# Tuning an antibody against a Rieske domain-containing protein

Our target is a Rieske domain-containing protein from Alcanivoracaceae: MFHRIIRTLELYDGLRLPVRVAGVELLLVHDDGRTWLIQRRCPHGDFPLERATVHRGVLRCPGHGLEFSLDSGRCPGQSYQLRRYHIDYEGPWLGVWVADGD

We start from this antibody Fv, numbered sequentially along its heavy (H:) and light (L:) chains, with target residues left unprefixed: VH: EVQLVESGAEVKKPGSSVKVSCKASGYTFTDHEIHWVRQAPGQGLEWMGGIDPGDGRTYYAQKFQGRVTITADESTSTAYMELSSLRSEDTAVYYCARDDELIIFAMGVWGQGTTVTVSS VL: QSALTQPASVSGSLGQSVTISCTGTSSDVERYLGVSWYQQHPGKAPNLMIYERLFISGVSNRFSGSKSGNTASLTISGLQAEDEADYYCSSTLIDGTIVFGGGTKLTVL

The predicted pose of the binder on its target:
Amino acid sequence: MFHRIIRTLELYDGLRLPVRVAGVELLLVHDDGRTWLIQRRCPHGDFPLERATVHRGVLRCPGHGLEFSLDSGRCPGQSYQLRRYHIDYEGPWLGVWVADGD
Amino acid sequence: EVQLVESGAEVKKPGSSVKVSCKASGYTFTDHEIHWVRQAPGQGLEWMGGIDPGDGRTYYAQKFQGRVTITADESTSTAYMELSSLRSEDTAVYYCARDDELIIFAMGVWGQGTTVTVSS
Amino acid sequence: QSALTQPASVSGSLGQSVTISCTGTSSDVERYLGVSWYQQHPGKAPNLMIYERLFISGVSNRFSGSKSGNTASLTISGLQAEDEADYYCSSTLIDGTIVFGGGTKLTVL
């Protein structure tokens, strides 16, 4: 089923919206006209990523300073991978499709 | 339907303790934080602390550090707030609140409030 | 120090718009993770109205949020008698603690 997160007209640069969707904590990031949906906590140290800096599609975790590409999820020189979720749109809504019971 | 039901009103003497319960229903208890907010008569809202029942992590406002203990019992889906060394200034309505279904930082569901009166 | 500063009271006439401000100190600007707004009628629990600029399900779209610098604002358009209440802003700080503003009493004239 489609889980609505935010209306597209409500997006603004610098938005960091921590949300719970189907029991999973996620972070909606909007910056420089681009939008990503990612895991809420850093895969390295479980630090909340809503406190991270984002610059030109690179997210820097405040814990140990690891940097992740929001486009690939990769952390250069490390095995850590930032989990990213596919964003979908339904009318004025940005959201995500989740299978029932997941 | 999501509900938070708090324990009944209490009258306490100075120097004693009070323990307020907050029974949650209508959702998976460990999926959401529970926060405690009080309001003295004619005053504003004051956050006291909270708990993540999923991992037991607690948060306390500095003003209440050392006097407040927040716990959760997963088996009964109940959160507790215990305030010790009560004074007349602790006379207030004590609310429990859960974060919103979508927005983690927002308190979207509230208990009915528990009146605690501290008098001799 | 933890201060979300709100005006003590605001008033507006039926059908007009009113704006309630919530200002953090300049030292707190980067500590805010987001501002939520609560309405409280006498004798009742608070009710979540807005988080940041987002409309909350089940809440009238007459309530809207905005932010400029270290000031968040709640705007209520088309004022109705039932809007007369106390309004609180709140934010989660970077250390995970939560603060409330002092509250604003809205009087509908």
């Amino acid at each position: 089923m489609f889980h609505r997160i935010i209306r597209t007209l409500e997006l603004y640069d610098g938005l960091r919206l921590p949300v719970r969707v189907a029991g999973v904590e996620l972070l909606l990031v909007h910056d420089d006209g681009r939008t990503w949906l990612i895991q809420r906590r850093c895969p390295h140290g479980d630090f909340p990523l809503e406190r991270a800096t984002v610059h030109r599609g690179v997210l820097r975790c405040p814990g140990h300073g690891l940097e992740f590409s929001l486009d690939s999820g990769r952390c250069p020189g490390q095995s850590y991978q930032l989990r990213r979720y596919h964003i979908d749109y339904e009318g004025p809504w940005l959201g995500v499709w989740v299978a029932d019971g997941d | 339907e999501v509900q938070l039901v708090e324990s009944g009103a209490e009258v306490k003497k100075p120097g004693s303790s009070v323990k307020v319960s907050c029974k949650a229903s209508g959702y998976t208890f460990t999926d959401h934080e529970i926060h405690w907010v009080r309001q003295a008569p004619g005053q504003g809202l004051e956050w006291m602390g909270g708990i993540d029942p999923g991992d037991g992590r607690t948060y306390y406002a500095q003003k209440f550090q050392g006097r407040v203990t927040i716990t959760a019992d997963e088996s009964t889906s109940t959160a507790y707030m215990e305030l010790s060394s009560l004074r007349s200034e602790d006379t207030a309505v004590y609310y429990c609140a859960r974060d919103d279904e979508l927005i983690i930082f927002a308190m979207g569901v509230w208990g009915q409030g528990t009146t605690v009166t501290v008098s001799s | 120090q933890s201060a979300l500063t709100q005006p003590a009271s605001v008033s507006g006439s039926l059908g007009q718009s009113v704006t309630i401000s919530c200002t953090g100190t300049s030292s707190d600007v980067e500590r805010y993770l987001g501002v939520s707004w609560y309405q409280q009628h006498p004798g009742k629990a608070p009710n979540l109205m807005i988080y940041e600029r987002l409309f909350i399900s089940g809440v009238s779209n007459r309530f809207s949020g905005s932010k400029s610098g270290n000031t968040a604002s709640l705007t209520i358009s088309g004022l109705q008698a039932e809007d007369e209440a106390d309004y609180y802003c709140s934010s989660t700080l970077i250390d995970g603690t939560i603060v409330f503003g002092g509250g604003t009493k809205l009087t509908v004239l």

Every structure and binding outcome here is computed rather than measured.

## 1. H:L102Y

Against the target, the H:L102Y form is predicted to perform worse than the start, which remains our working design. In CDR-H3, H:Leu102 rests against the target's Ile5 and Val19 and makes a backbone-to-backbone hydrogen bond with Arg20. The tyrosine candidate cannot be placed reliably, so we can only infer that its ring is too bulky.

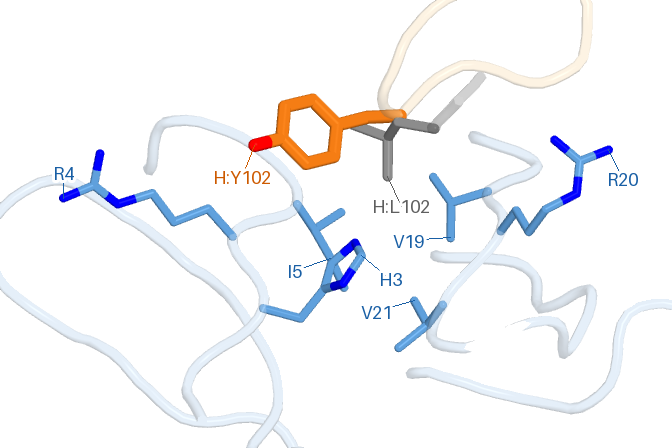
H:L102Y near Ile5, Val19 and Arg20, with the old side chain gray, the new one orange and target residues blue. Here and below, any dashes link polar atoms that lie close in one sampled model; the text goes by what most predictions agree on, which may be fewer bonds.

## 2. L:R53G + L:L54F + L:D95G

The thing to know about this trio is that it weakens the predicted interaction. In CDR-L2, L:Arg53 leans on Tyr12 and L:Leu54 on Ile6 and Leu17, while L:Asp95 in CDR-L3 grazes Arg51. Glycines may cost packing and loosen the loops, but no dependable pose emerges, and we cannot blame any one mutation.

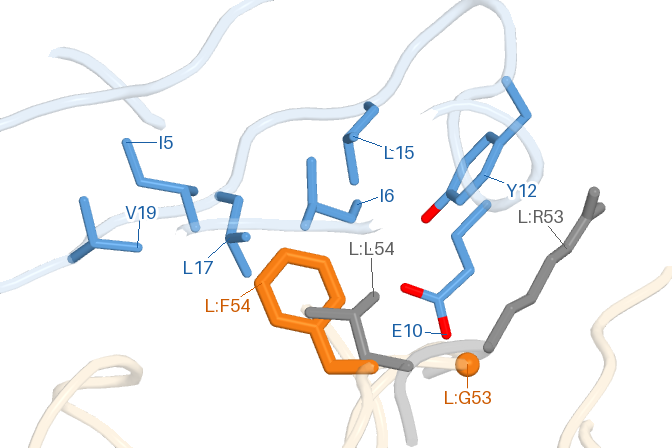
L:R53G + L:L54F laid onto the earlier design's pose, near Ile6, Tyr12 and Leu17.

## 3. H:E33N

In computed binding, H:E33N outperforms the working design, and we keep it. H:Glu33 in CDR-H1 has no lasting target contact, whereas asparagine hydrogen-bonds to Arg20. That arginine also changes partners, leaving H:His32 and H:Asp99 for a salt bridge with H:Asp52. A shorter, neutral side chain may let it settle more favorably.

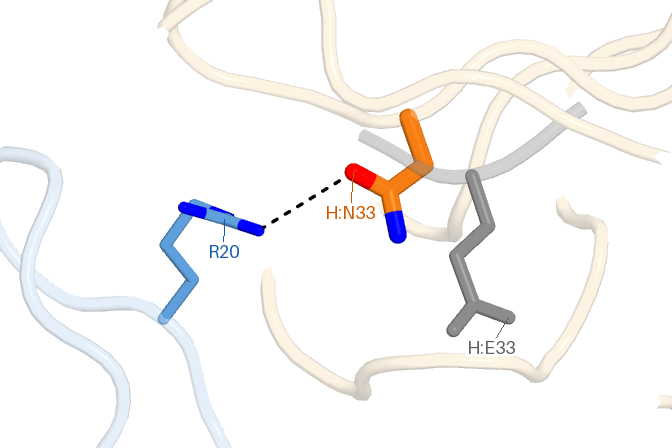
H:E33N beside the target's Arg20.

## 4. H:N33E + H:I104P + L:Y32L

This candidate is predicted to perform far worse than the working design. It removes the asparagine we just paired with Arg20 and replaces L:Tyr32 of CDR-L1, which has a backbone hydrogen bond to Arg51. Meanwhile, H:Ile104 in CDR-H3 ordinarily bonds to Pro18, backbone to backbone, and nestles among Pro18, Val19, Arg20 and Glu25. Proline has no amide hydrogen to donate, making it a suspect, though three mutations and no trustworthy pose leave the cause open.

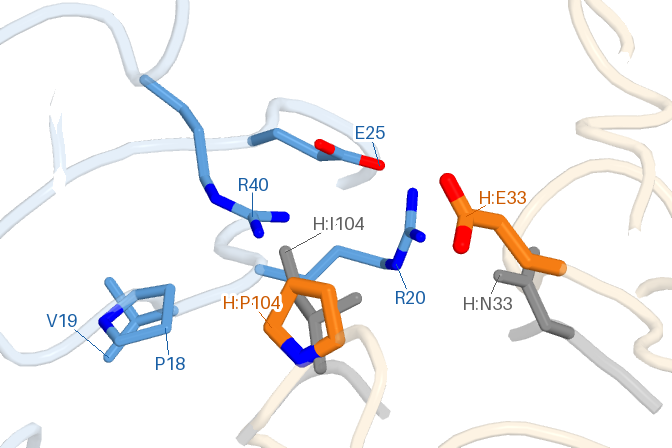
H:N33E + H:I104P near Pro18, Val19, Arg20 and Glu25.

## 5. L:G96D

What matters about L:G96D is that it greatly strengthens the predicted interaction, so it joins the working design. L:Gly96 in CDR-L3 has no steady hold on the target. Aspartate forms salt bridges with Arg40 and Arg41, which apparently outweigh having the negative Glu25 nearby.

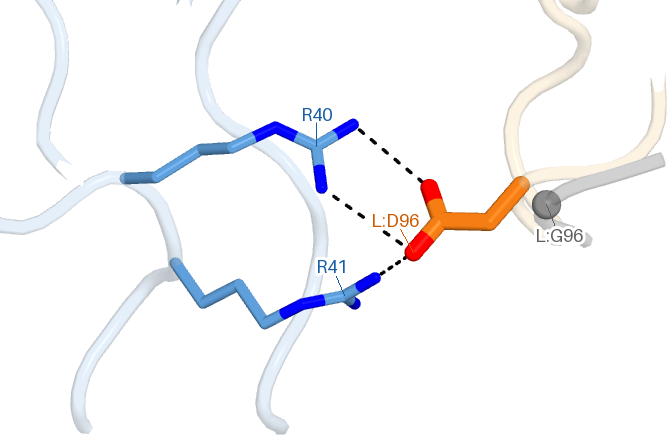
L:G96D beside Arg40 and Arg41.

## 6. L:E52L

The L:E52L variant underperforms the working design in modelled binding. L:Glu52 in CDR-L2 only brushes Tyr12, and leucine merely skims Tyr12, Leu15 and Arg16. Elsewhere, L:Leu54 gains Glu10, L:Leu33 loses Pro48, and L:Asp96 is no longer near Glu25. These shifts offer no clear explanation.

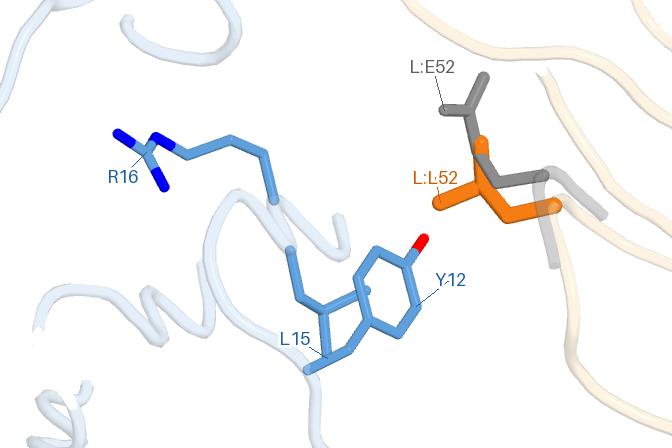
L:E52L near Tyr12, Leu15 and Arg16.

## 7. H:R57Q + L:Y32W + L:L54F

Against the target, this form is expected to do worse than the working design. Glutamine removes a CDR-H2 positive charge near Arg41, and tryptophan preserves the backbone bond to Arg51. L:Phe54 keeps Ile6 but trades Leu17 for Glu10, while L:Ile94 loses Pro48. Poorer hydrophobic packing is plausible, yet neither candidate containing L:L54F isolates it.

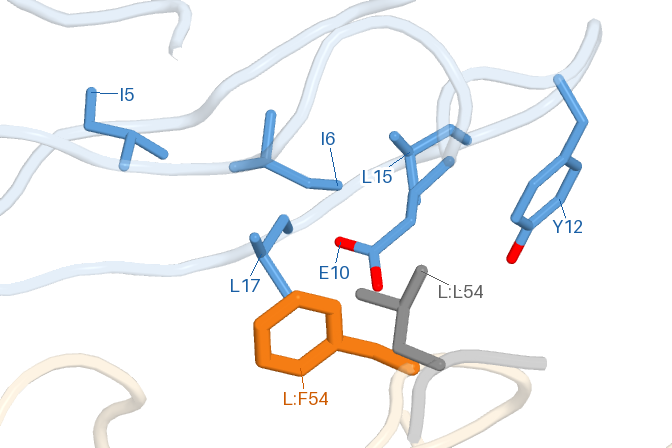
L:L54F among Ile6, Glu10 and Leu17.

## 8. H:I104M

The point about H:I104M is that it leaves the predicted interaction essentially alone. Methionine keeps the backbone bond to Pro18 and the same packing partners, although L:Ile94 loses Pro48. Either hydrophobic side chain seems to fit, and we stay with isoleucine.

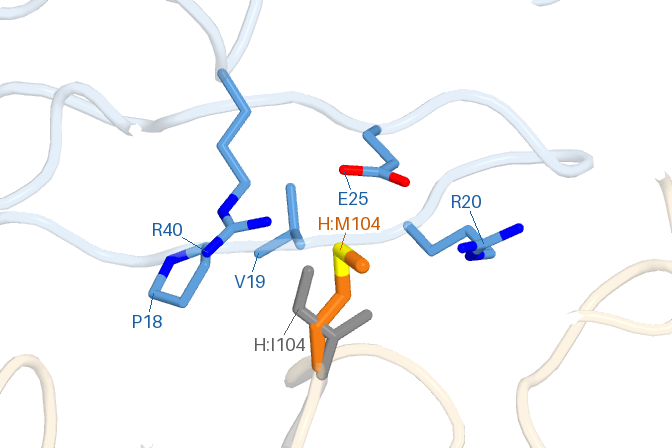
H:I104M near Pro18, Val19, Arg20 and Glu25.

## 9. L:Y51L

Predicted binding for L:Y51L falls far below that of the working design. Notice that L:Tyr51 is a framework residue, yet it lies against Leu17 and Pro18. With leucine, no convincing complex emerges; presumably it cannot replace the ring's broad, flat surface.

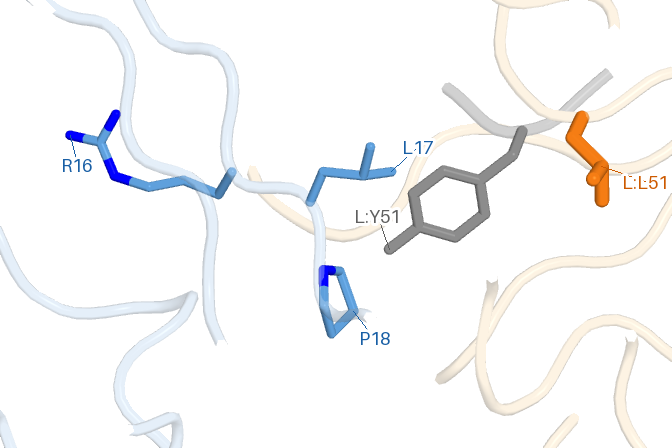
L:Y51L beside Arg16, Leu17 and Pro18.

## 10. H:D100N

The H:D100N form is computed to perform on a par with the working design, and we leave it behind. Neither residue at this CDR-H3 position steadily touches the target, which may be why the charge matters little. Elsewhere, L:Ile94 parts from Pro48 and L:Asp96 from Glu25.

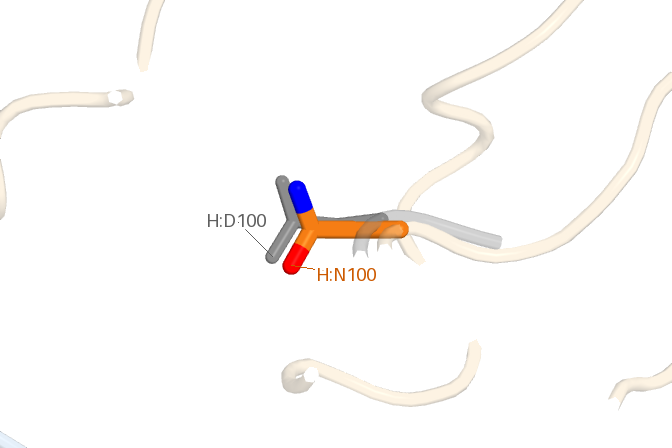
H:D100N, with no target residue close enough to draw.

## 11. L:I94V

The thing to know about L:I94V is that it hardly changes the predicted interaction. L:Ile94 in CDR-L3 covers Phe47 and Pro48, while the shorter valine reaches only Phe47. L:Asp96 also loses its proximity to Glu25. The smaller contact seems sufficient, but isoleucine stays.

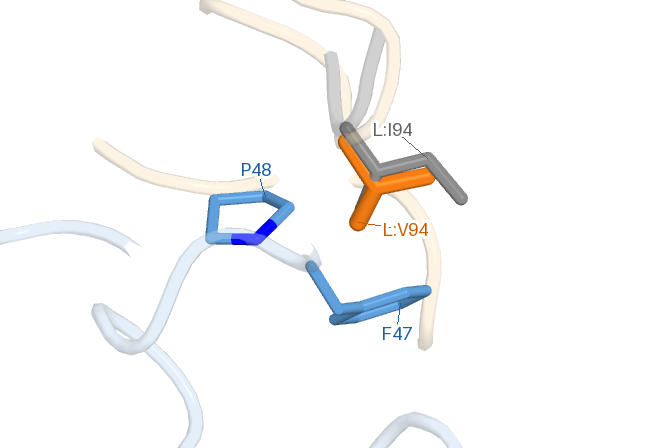
L:I94V beside Phe47 and Pro48.

## 12. H:D31P + H:L102V + L:F55R

This candidate outperforms the working design in modelled binding, and all three mutations go forward. H:Pro31 in CDR-H1 retains the backbone bond to Arg20, H:Val102 keeps leucine's contacts, and L:Arg55 in CDR-L2 grazes Glu10 as phenylalanine does. The visible gain lies elsewhere, in a salt bridge from H:Arg57 to Glu25. The contacts cannot tell us which mutation helps.

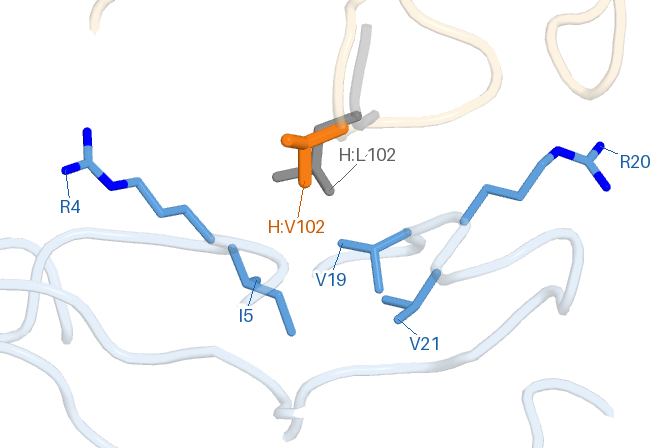
H:L102V near Ile5, Val19 and Arg20.

## 13. H:V102I + L:Y32S + L:D96G

Against the target, this form is predicted to fare far worse than our new working design. H:Ile102 loses Ile5, L:Ser32 loses the backbone bond to Arg51, and L:Gly96 gives up the bridges to Arg40 and Arg41. Arg20 also exchanges H:Asn33 for H:Asp99. Given candidate 5, removing L:Asp96 probably explains much of the drop.

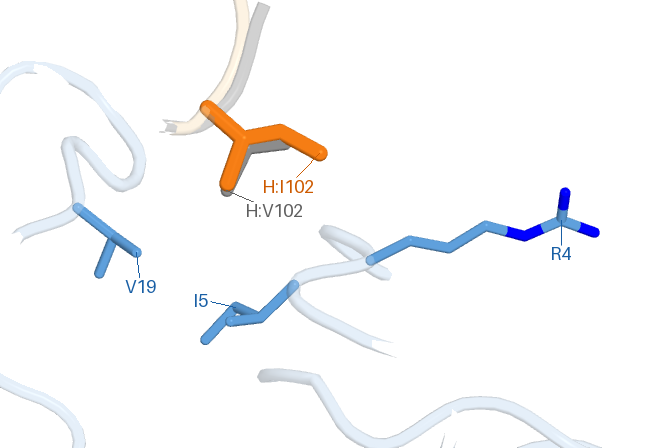
H:V102I near Arg4, Ile5 and Val19.

## 14. H:P31A + L:Y32W + L:I94V

Together, these mutations leave the computed interaction about where it is, so the working design stands. The backbone bonds to Arg20 and Arg51 survive, as such bonds often can when side chains change. This time valine reaches both Phe47 and Pro48, while L:Lys67 comes near the similarly charged Arg51.

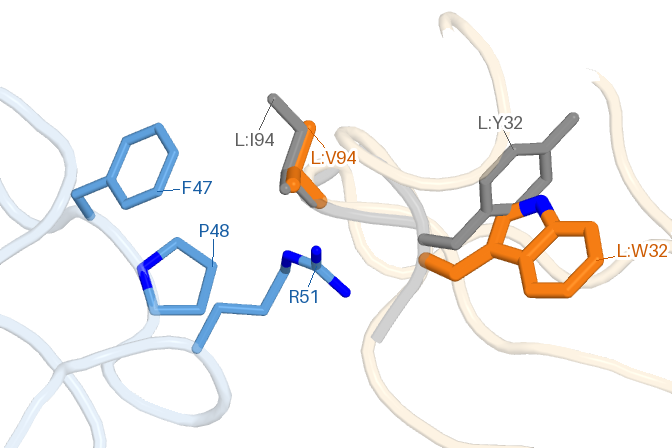
L:Y32W + L:I94V near Phe47, Pro48 and Arg51.

## 15. L:L54K

The L:L54K variant's predicted binding parallels that of the working design. Leucine touches Ile6, Tyr12 and Leu17; lysine keeps Ile6 and forms a salt bridge with Glu10, while the H:Arg57 bridge to Glu25 disappears. The new charge pair may offset those losses. We retain leucine.

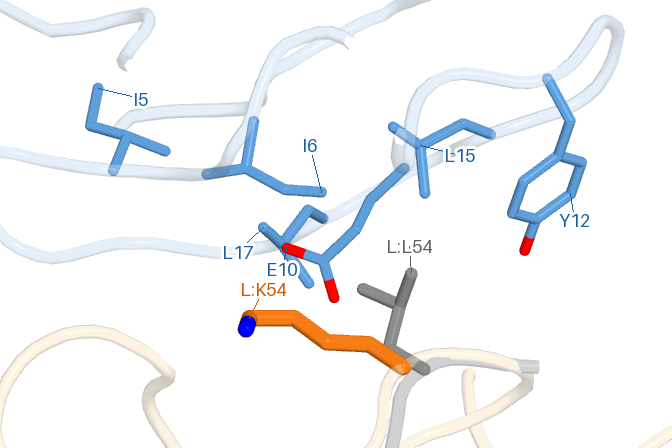
L:L54K among Ile6, Glu10, Tyr12 and Leu17.

## 16. L:I94M

The L:I94M form is expected to perform about as well as the working design, and is not carried forward. Methionine covers Phe47 and Pro48 as isoleucine does, suggesting a forgiving hydrophobic patch. Again, H:Arg57 loses Glu25 without evident cost.

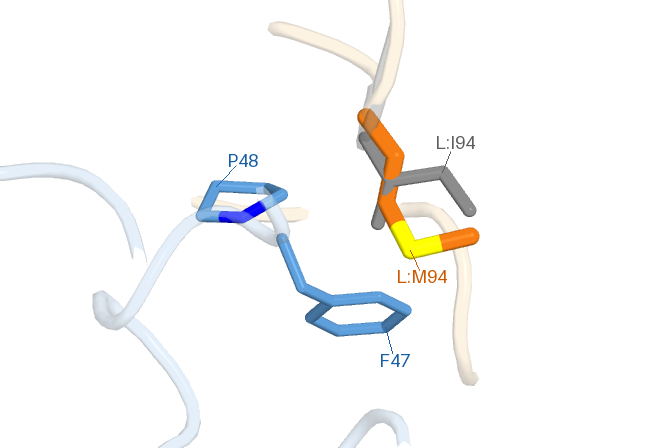
L:I94M beside Phe47 and Pro48.

## What this target wants

Our best design overall is candidate 12, which carries H:D31P + H:E33N + H:L102V + L:F55R + L:G96D and is predicted to bind far better than the start.

Here is its sequence: VH: EVQLVESGAEVKKPGSSVKVSCKASGYTFTPHNIHWVRQAPGQGLEWMGGIDPGDGRTYYAQKFQGRVTITADESTSTAYMELSSLRSEDTAVYYCARDDEVIIFAMGVWGQGTTVTVSS VL: QSALTQPASVSGSLGQSVTISCTGTSSDVERYLGVSWYQQHPGKAPNLMIYERLRISGVSNRFSGSKSGNTASLTISGLQAEDEADYYCSSTLIDDTIVFGGGTKLTVL

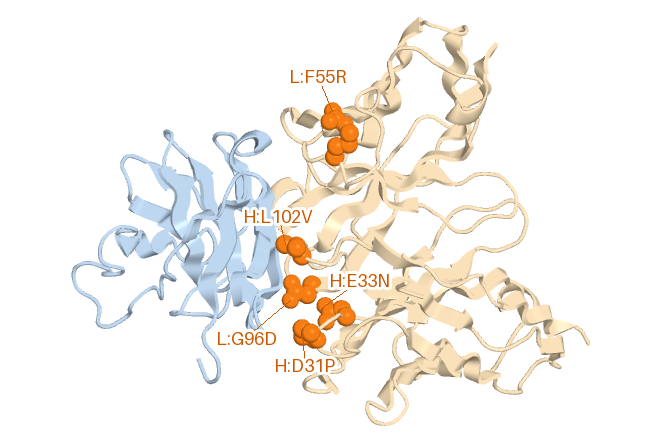
The whole final complex, with the target pale blue, the binder pale orange and side chains that differ from the start as orange spheres.

So what do the predictions favor? Most clearly, they favor an aspartate at L:96, facing Arg40 and Arg41, and a neutral asparagine at H:33, sharing Arg20 with H:Asp52. Along the target strand from Leu17 to Arg20, they favor the ring of L:Tyr51 and aliphatic CDR-H3 residues that make backbone hydrogen bonds: valine or leucine at H:102, isoleucine or methionine at H:104.

There is more freedom at L:94, where isoleucine, valine and methionine all serve, and at L:54, which accepts leucine or lysine.

The predictions argue against tyrosine at H:102, leucine at L:51 or L:52, and giving up L:Asp96. Proline at H:104 and phenylalanine at L:54 also look risky, though we see them only alongside other mutations.